The target was a substrate-binding periplasmic protein from Pyramidobacter piscolens.

Target sequence: MKKTADISNLHWRSLRQNSENNAQKGKDPVMKLKVCADLFPPYQYFDKQGNITGSDYEKVASILCESGYELDVTIADWAVISADFENGVYDVIFQIQDTPERLKKFFLSDKLRDAVTEVVTLQEELAGISAYSKLERYSVGVIDGFANGNAIDELAPECKRYFASSQELLDALDAGMVDCIVCDQGVRNYLRKQVARYRIADALTYLRPLYVMFHDRRLRDRFNEVMRQRRWFSKVAPLYGQV

Starting binder sequence: MLREKKGKYLLESDGEKLKVEVLSILDTYQENEDGEQAYEVKVRDEDGKEEWVLVIKEASETIFNN

Structure prediction before any mutation:
């Protein structure tokens, strides 16, 4: 079960009341949005003080705040938050792939980023594999219940070993309990900075576009507008000339 | 992943200039339709206003290497 930083009933009621009071003053109200995602470091997680952090959290939160909203963010177990989002408990969910069902039922943002999924091994010969079908002769570590993509999901179940987390997945690879693992590149870099023994089967690397999903079309459109209007800079010079 | 970076810089594009203190930089990036890649950088301007901006990947190396 995943923890959230903001599950207090008092906290929820206080923020809702503030939004309602502001709506009566003849200016654009500061609306309170309920935002959710699963626990998935380094993209969204809890720091040592119990505050929500992570690169996707910071990006999504900054865009929503620039869109004019105050946020109530919950990071919790996927099964719970996904059901609650569908039932309208949350206004926004992120870390989302664009399935046909979601595209029909909800409003997805422009692409937030591409996630990079890798096949990681300690064996030089496995790193040279150029087809997913060749994995069937190996022991392949995956996260239990995670949809990894067509080719991996279609591998025979007996060649897959299931783990509860990316940490356990990497530990299993390090210990030689599996021949390779299917892992998010950013997660690997976060949990295992510069491990020279790792090899990547580069031909098997793939991209998963990720989105933010909304119930409200106008909110999605505003999110996209703010994201597109971010200022770009092409040159950087240090000030003061000192190293 | 968020990275803390310190230092003062002049950011520039198309005649626009912004003096900032760099507070952090994400180690992921965006790509535009022309294939140019940019990192997201949290900055504080001279008035103390904080915002996230995009810095072209090659230009961001000045920040990473400082």
């Amino acid at each position: 079960m995943k923890k959230t930083a903001d599950i207090s009933n008092l906290h929820w009621r206080s923020l809702r009341q503030n939004s309602e009071n502001n709506a009566q003053k003849g200016k654009d109200p500061v609306m309170k949005l309920k935002v959710c995602a699963d626990l998935f470091p380094p993209y969204q997680y809890f720091d040592k003080q119990g505050n929500i952090t992570g690169s996707d959290y910071e990006k999504v939160a900054s865009i929503l705040c620039e869109s004019g909203y105050e946020l109530d963010v919950t990071i919790a177990d996927w099964a719970v938050i996904s059901a609650d989002f569908e039932n309208g408990v949350y206004d926004v969910i992120f870390q989302i792939q664009d399935t046909p069902e979601r595209l029909k039922k909800f409003f997805l943002s422009d692409k937030l980023r591409d996630a990079v999924t890798e096949v990681v091994t300690l064996q030089e010969e496995l790193a040279g594999i150029s087809a997913y079908s060749k994995l069937e002769r190996y022991s392949v570590g995956v996260i239990d219940g995670f949809a990894n993509g067509n080719a991996i999901d279609e591998l025979a179940p007996e060649c897959k070993r299931y783990f509860a987390s990316s940490q356990e997945l990497l530990d299993a690879l390090d210990a030689g309990m599996v021949d390779c693992i299917v892992c998010d590149q950013g997660v690997r870099n976060y949990l295992r900075k510069q491990v020279a023994r790792y090899r990547i089967a580069d031909a098997l690397t793939y991209l998963r576009p990720l989105y933010v999903m909304f119930h409200d079309r106008r909110l999605r459109d505003r999110f996209n507008e703010v994201m597109r209007q971010r200022r770009w800079f092409s040159k950087v010079a240090p000030l003061y000339g000192q190293v | 992943m968020l990275r803390e970076k310190k230092g003062k810089y002049l950011l520039e594009s198309d005649g626009e200039k912004l003096k900032v203190e760099v507070l952090s930089i994400l180690d992921t990036y965006q790509e535009n339709e022309d294939g140019e890649q940019a990192y997201e950088v949290k900055v504080r301007d001279e008035d103390g206003k904080e915002e996230w901006v995009l810095v072209i990947k090659e230009a961001s190396e000045t920040i990473f290497n400082n």

All structures and binding effects described here were computed rather than measured, so experiments might show something different.

## Variant 1

Leu11Phe + Glu40Ala was computed to be strongly unfavorable, and the starting design remained the parent sequence. Leu11, in the binder's first strand, had rested against target Phe233 and Val236, while Glu40, in its fourth strand, had formed salt bridges with target Lys59 and Arg230. The variant could not be placed reliably on the target. Crowding by the larger ring, loss of the charge pairing, or both may have been responsible.

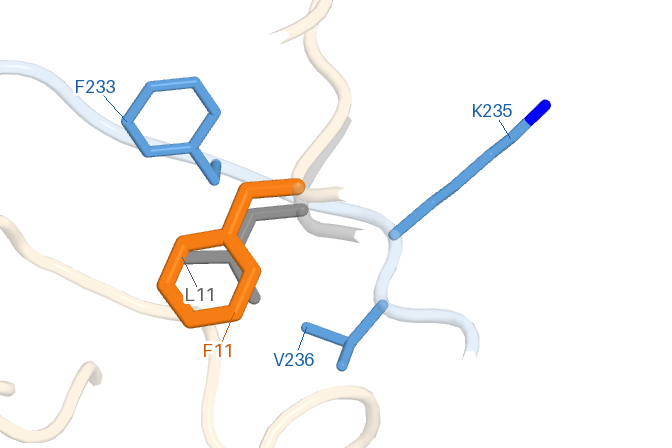
Leu11Phe beside target Phe233, Lys235 and Val236, with the old side chain in gray, the new one in orange and target residues in blue. The close-ups each come from a single predicted structure, whose polar contacts are dashed; the text counts only contacts that most of the models share.

## Variant 2

With Glu16Pro + Ile63Val, predicted affinity decreased, and neither substitution was kept. Glu16, in the binder's second strand, had paired with target Arg231 and touched Phe233, whereas proline made no lasting contact. In the binder's helix, Val63 still met target Val236 and also reached Pro238. Proline seemed the likelier cause, since it removes the charge and fits poorly in strands, but it was not tested alone.

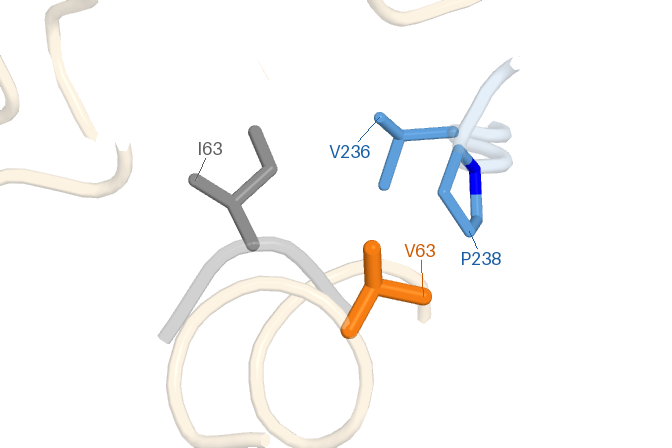
Ile63Val near target Val236 and Pro238, with the old binder laid onto the new pose.

## Variant 3

Leu11Ala + Val55Tyr was expected to be a much weaker binder and was dropped. No dependable binding arrangement emerged. Binder Leu11 had lain against target Phe233 and Val236, and Val55, in the binder's fifth strand, had grazed the same residues. Alanine may have left a gap over this hydrophobic patch, and tyrosine may have been too bulky for its edge.

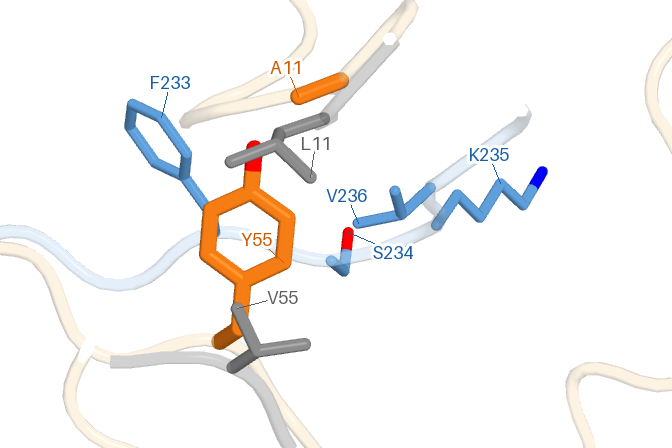
Leu11Ala + Val55Tyr beside the target stretch from Phe233 to Val236.

## Variant 4

Tyr9Phe + Trp52Lys + Ile56Tyr decreased predicted affinity sharply, leaving the parent sequence unchanged. Binder Tyr9 had covered target Val236, Ala237 and Pro238, and binder Trp52 had leaned on target Ser62 and Arg230. Binder Ile56 had sat against target Trp232 and Ser234, its backbone bonded to Phe233. The variant's placement was too uncertain to assign contacts, though a positive charge near target Arg230 and a bulky ring near Trp232 were both plausible liabilities.

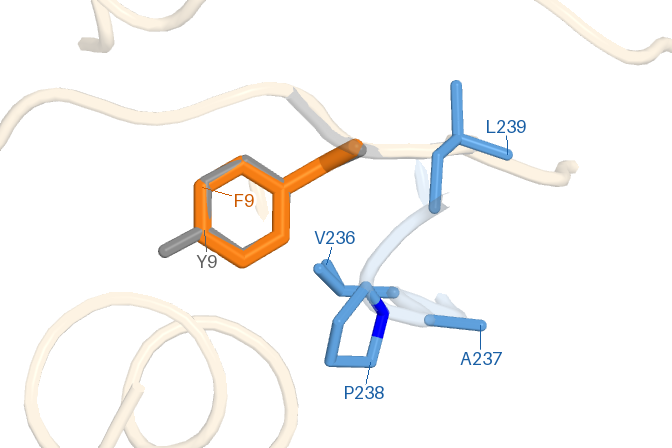
Tyr9Phe near target Val236 to Leu239, with the variant laid onto the earlier design's pose.

## Variant 5

Val55Glu was computed to be unfavorable and was not retained. Binder Val55 had lightly touched target Phe233 and Val236, while glutamate brushed Phe233 and Lys235. The binder shifted: its Tyr9 moved from target Val236 to Lys235, and its Leu10 gained a backbone hydrogen bond with target Val236. A charge beside the hydrophobic patch may have disturbed the alignment of the strands, even from a position with little direct contact.

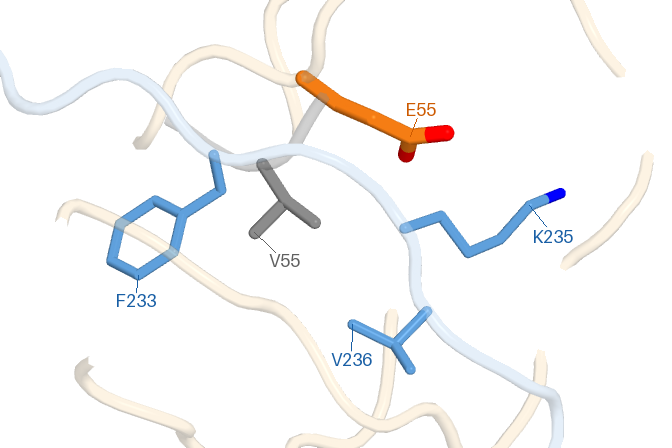
Val55Glu with target Phe233, Lys235 and Val236.

## Variant 6

For Glu36Asp + Ala59Pro, predicted affinity decreased, so the parent sequence stood. Glu36, in the binder's fourth strand, had skimmed target Trp232, and Ala59, in its helix, had touched target Lys235. Neither replacement held a stable contact, and binder Met1 and Leu2 lost target Tyr190 and Glu58, respectively. Proline may have distorted the helix, although its effect was not separated from that of the shorter acid.

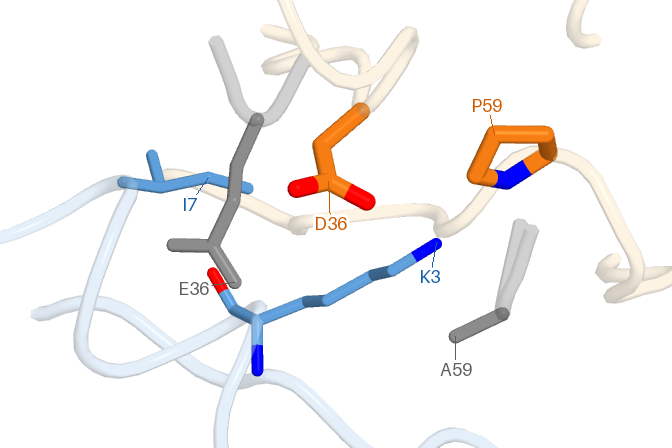
Ala59Pro + Glu36Asp with target Lys3 and Ile7, the old binder laid onto the new pose.

## Variant 7

Leu10Gln + Glu12Leu + Leu26Phe was expected to be a weaker binder and was set aside. In the binder's first strand, positions 10 and 12 kept their backbone hydrogen bonds to the target, and Leu12 added contact with target Lys235. Binder Phe26 met target Ser55 as leucine had. These local contacts did not explain the decline, though elsewhere binder Met1, Leu2 and Leu54 lost touch with target Tyr190, Glu58 and Arg230, respectively.

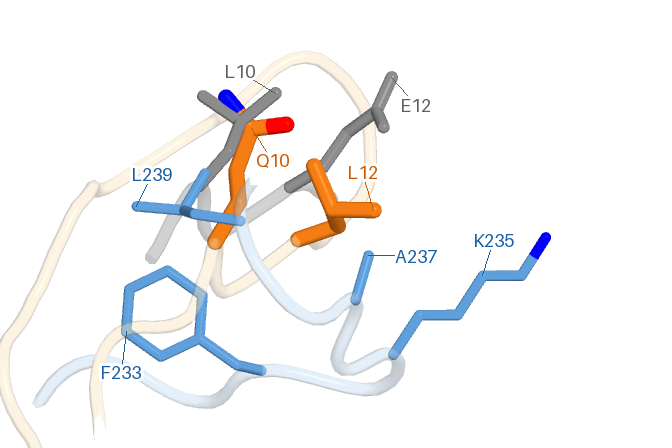
Leu10Gln + Glu12Leu alongside target Phe233, Lys235, Ala237 and Leu239.

## Variant 8

The combination Tyr9Arg + Glu16Leu + Asn32Asp was computed to be unfavorable and was discarded. Binder Arg9 reached only target Val236, where tyrosine had also covered Ala237 and Pro238. Binder Leu16 stayed against target Phe233 but could not form the salt bridge with Arg231, and binder position 32 still touched target Trp232. Reduced aromatic coverage and the missing charge pair could each have contributed.

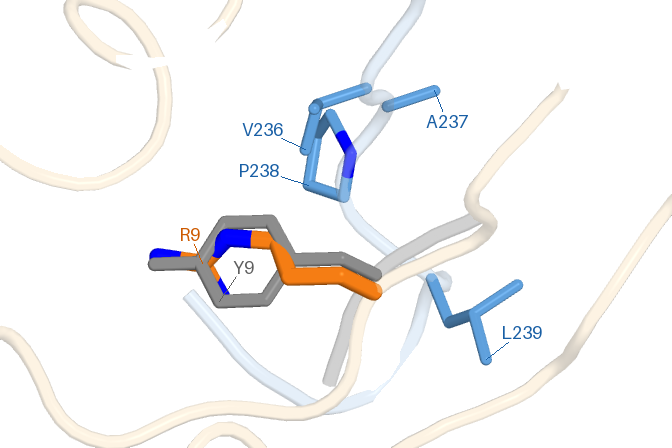
Tyr9Arg beside target Val236, Ala237, Pro238 and Leu239.

## Variant 9

With Lys8Arg + Leu54Asn, predicted affinity increased, and this variant became the parent sequence. Binder Arg8 kept lysine's backbone pairing with target Leu239 and added a hydrogen bond to Gln242. In the binder's fifth strand, Asn54 preserved the backbone bonds to target Arg231 and Phe233 and the contact with Trp232, but no longer leaned on Arg230. Binder Gln30 also gained a hydrogen bond to the backbone of target Leu112. A polar side chain may suit the arginine-flanked position 54, though this variant alone could not apportion the gain.

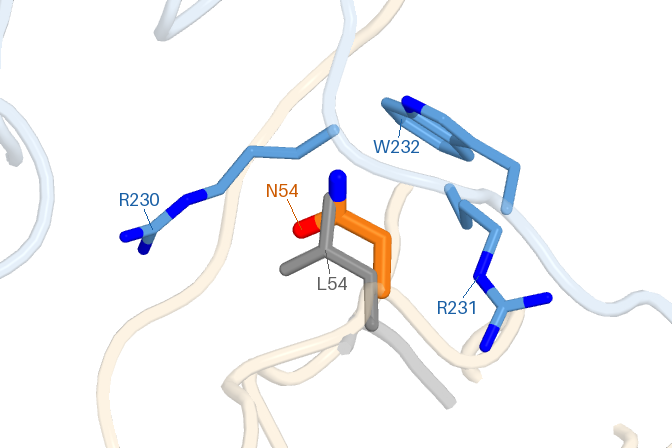
Leu54Asn next to target Arg230, Arg231 and Trp232.

## Variant 10

Glu12Asp + Ile63Arg left predicted affinity about the same and was not adopted. Binder Asp12 touched target Phe233 in place of the backbone bonds to Ser234 and Lys235, while binder Arg63 left target Val236 and only grazed Gln185. The binder moved, with its Arg8 losing backbone pairing to target Leu239 and its Leu11 gaining pairing to target Ser234. The new contacts may have offset the lost ones.

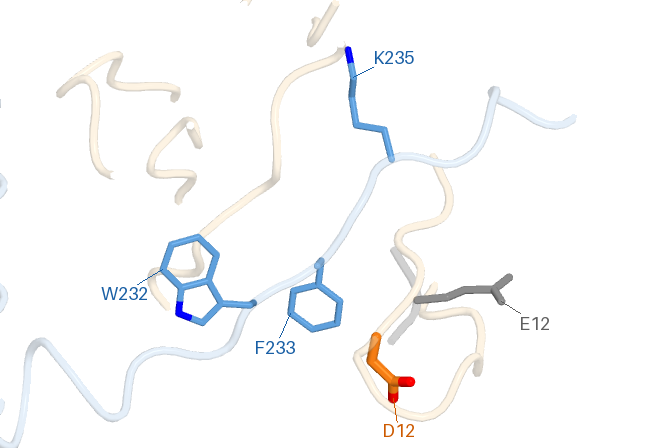
Glu12Asp with target Trp232, Phe233 and Lys235.

## Variant 11

The reversion Arg8Lys was computed to be neutral, and the parent sequence kept arginine. Binder Lys8 retained the backbone bond and packing with target Leu239 but lacked the bond to Gln242, which therefore seemed dispensable. Because this variant differed from the start only by Leu54Asn, it pointed to that substitution as the source of the earlier gain.

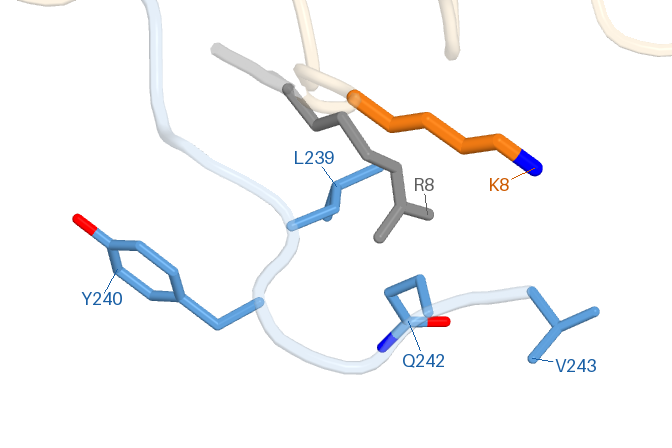
Arg8Lys near target Leu239, Tyr240, Gln242 and Val243.

## Variant 12

Ser13Gly + Gln30Phe + Asn54Glu was expected to bind about as well as the parent sequence and was not carried forward. Binder Gly13 lost serine's hydrogen bond to the backbone of target Trp232. Phe30, in the binder's third strand, gave up a hydrogen bond to target Leu112 and contact with Trp232, lying instead against Lys59, Leu112 and Arg113. Binder Glu54 kept the backbone pairing, touched target Arg230 and hydrogen-bonded to Trp232. Gains and losses may have cancelled.

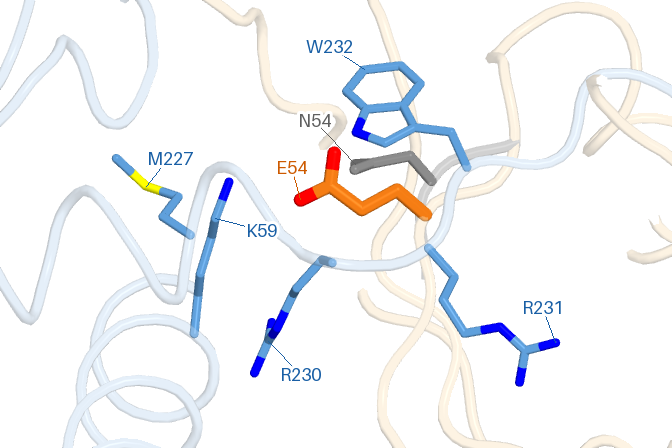
Asn54Glu among target Lys59, Met227, Arg230, Arg231 and Trp232.

## Variant 13

Glu40Asp was computed to be favorable and entered the parent sequence. Like glutamate, binder Asp40 lay against target Lys59 and formed a salt bridge with it, so its own contacts did not explain the gain. Elsewhere, binder Gln30 and Val53 gained contact with target Met227 and Arg231, respectively, while binder Ser13 and Gln30 lost hydrogen bonds to the target backbone. The shorter acid may have let the sheet settle differently while preserving the charge pair.

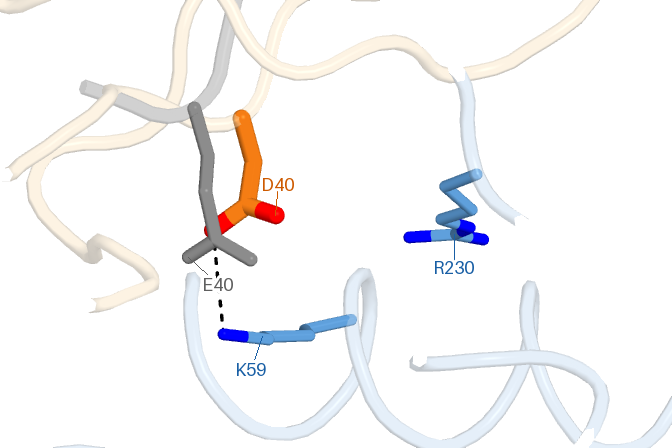
Glu40Asp with target Lys59 and Arg230.

## Variant 14

When Arg8Lys was repeated in the new parent sequence, predicted affinity was essentially unchanged, and arginine stayed. Binder Arg8 had rested against target Gln242, whereas lysine rested against Leu239. Both kept the backbone bond to target Leu239, suggesting that the choice between these long, positive side chains mattered little.

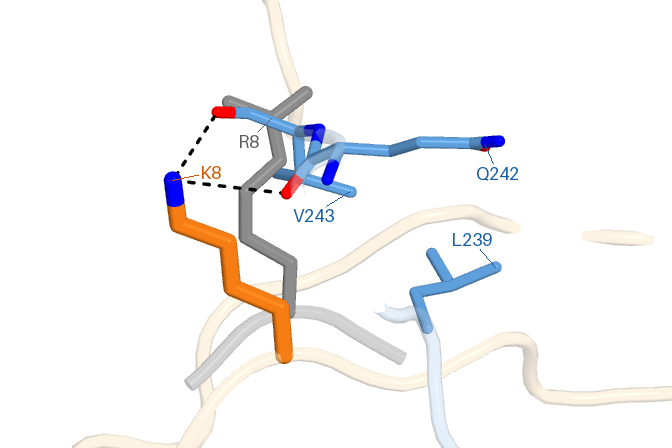
Arg8Lys beside target Leu239, Gln242 and Val243.

## Variant 15

Tyr29Glu + Asp40Glu + Ile56Leu produced a large decrease in predicted affinity and was rejected. Tyr29, in the binder's third strand, had skimmed target Lys59, Leu112, Arg113 and Asp114, but glutamate grazed only Arg113. Binder Glu40 paired with target Lys59 and Arg230, yet it undid a favorable substitution. Binder Leu56 kept isoleucine's contacts. The reversal at position 40 and a new negative charge near target Asp114 were plausible causes, though their shares were unresolved.

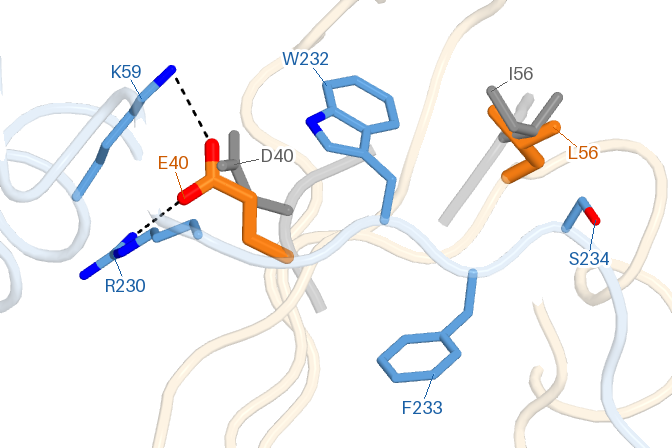
Ile56Leu + Asp40Glu with target Lys59, Arg230, Trp232, Phe233 and Ser234.

## Variant 16

Leu2Ile + Arg8Lys + Ile56Leu was expected to be a stronger binder and became the parent sequence. In the binder's N-terminal loop, Leu2 had by then held no persistent contact, whereas Ile2 settled against target Gly54 and Ser55. Binder Met1 gained contact with target Pro42 and a hydrogen bond to Ser55, and binder Thr28 reached target Asp56. Binder Lys8 leaned on target Leu239 rather than Gln242, and binder Leu56 preserved the contacts with target Trp232, Phe233 and Ser234. Better anchoring of the loop was a reasonable explanation, but Leu2Ile was not tested alone.

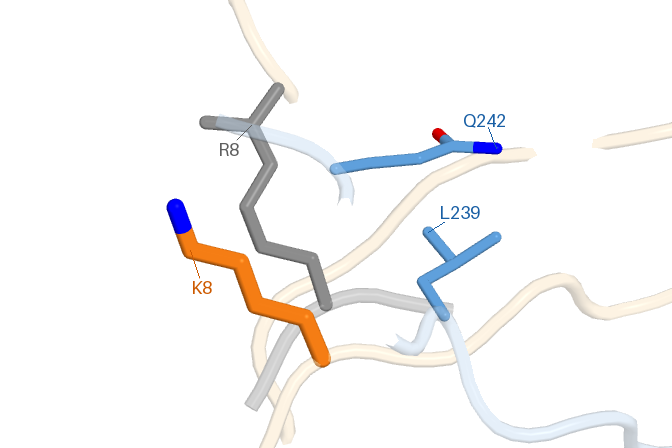
Arg8Lys with target Leu239 and Gln242.

## Variant 17

Tyr29Ile + Glu50Ile was computed to be roughly neutral, and the parent sequence was retained. Binder Tyr29 had been hydrogen-bonded to target Lys59 and Asp114, while isoleucine only brushed Leu112 and Arg113. Binder position 50 made no lasting contact in either form. Binder Asp40 lost a salt bridge to target Arg230, but new hydrogen bonds from binder Glu12 and Gln30 to target Ser234 and Lys59, respectively, may have compensated.

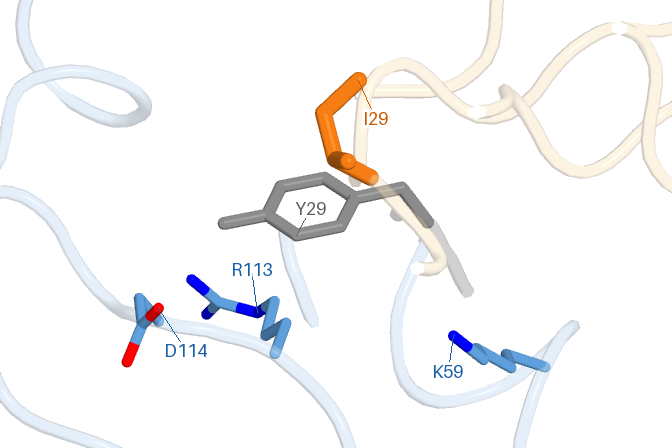
Tyr29Ile near target Lys59, Arg113 and Asp114.

## Final design

Variant 16 was the best overall, with a confidently modelled interface and much higher predicted affinity than the start. Its net substitutions were Leu2Ile + Glu40Asp + Leu54Asn + Ile56Leu.

Final binder sequence: MIREKKGKYLLESDGEKLKVEVLSILDTYQENEDGEQAYDVKVRDEDGKEEWVNVLKEASETIFNN

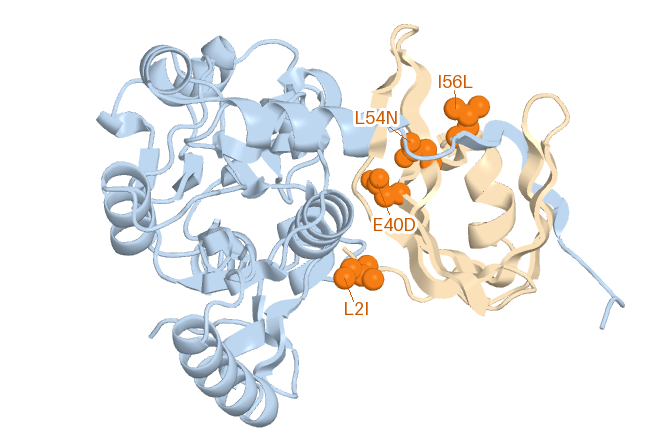
The whole final complex, with the target in pale blue, the binder in pale orange and side chains that differ from the start as orange spheres.

## What the predictions favored

The predictions favored a binder that paired its strands with the target segment from Arg231 to Leu239, through the backbone of binder positions 8, 10, 12, 54 and 56. Hydrophobic side chains covered that segment, with binder Leu11 on target Phe233 and Val236, binder Tyr9 on target Val236 to Pro238, and an aliphatic residue at binder position 56 on target Trp232. Binder position 54 preferred asparagine to leucine, while position 8 accepted lysine or arginine.

Around this core, binder acids met the target's positive charges: Glu16 and Glu51 faced target Arg231, and position 40, better as aspartate than glutamate, faced target Lys59 and Arg230. Binder Ile2 near target Gly54 and Ser55 may also have helped.

The clearest thing to avoid was an acid at binder position 55. Other warnings came only from combined substitutions: a much larger or smaller side chain at binder position 11, tyrosine at 55 or 56, proline at 16 or 59, a positive charge at 9 or 52, glutamate at 29, and loss of the acid at 16 or 40.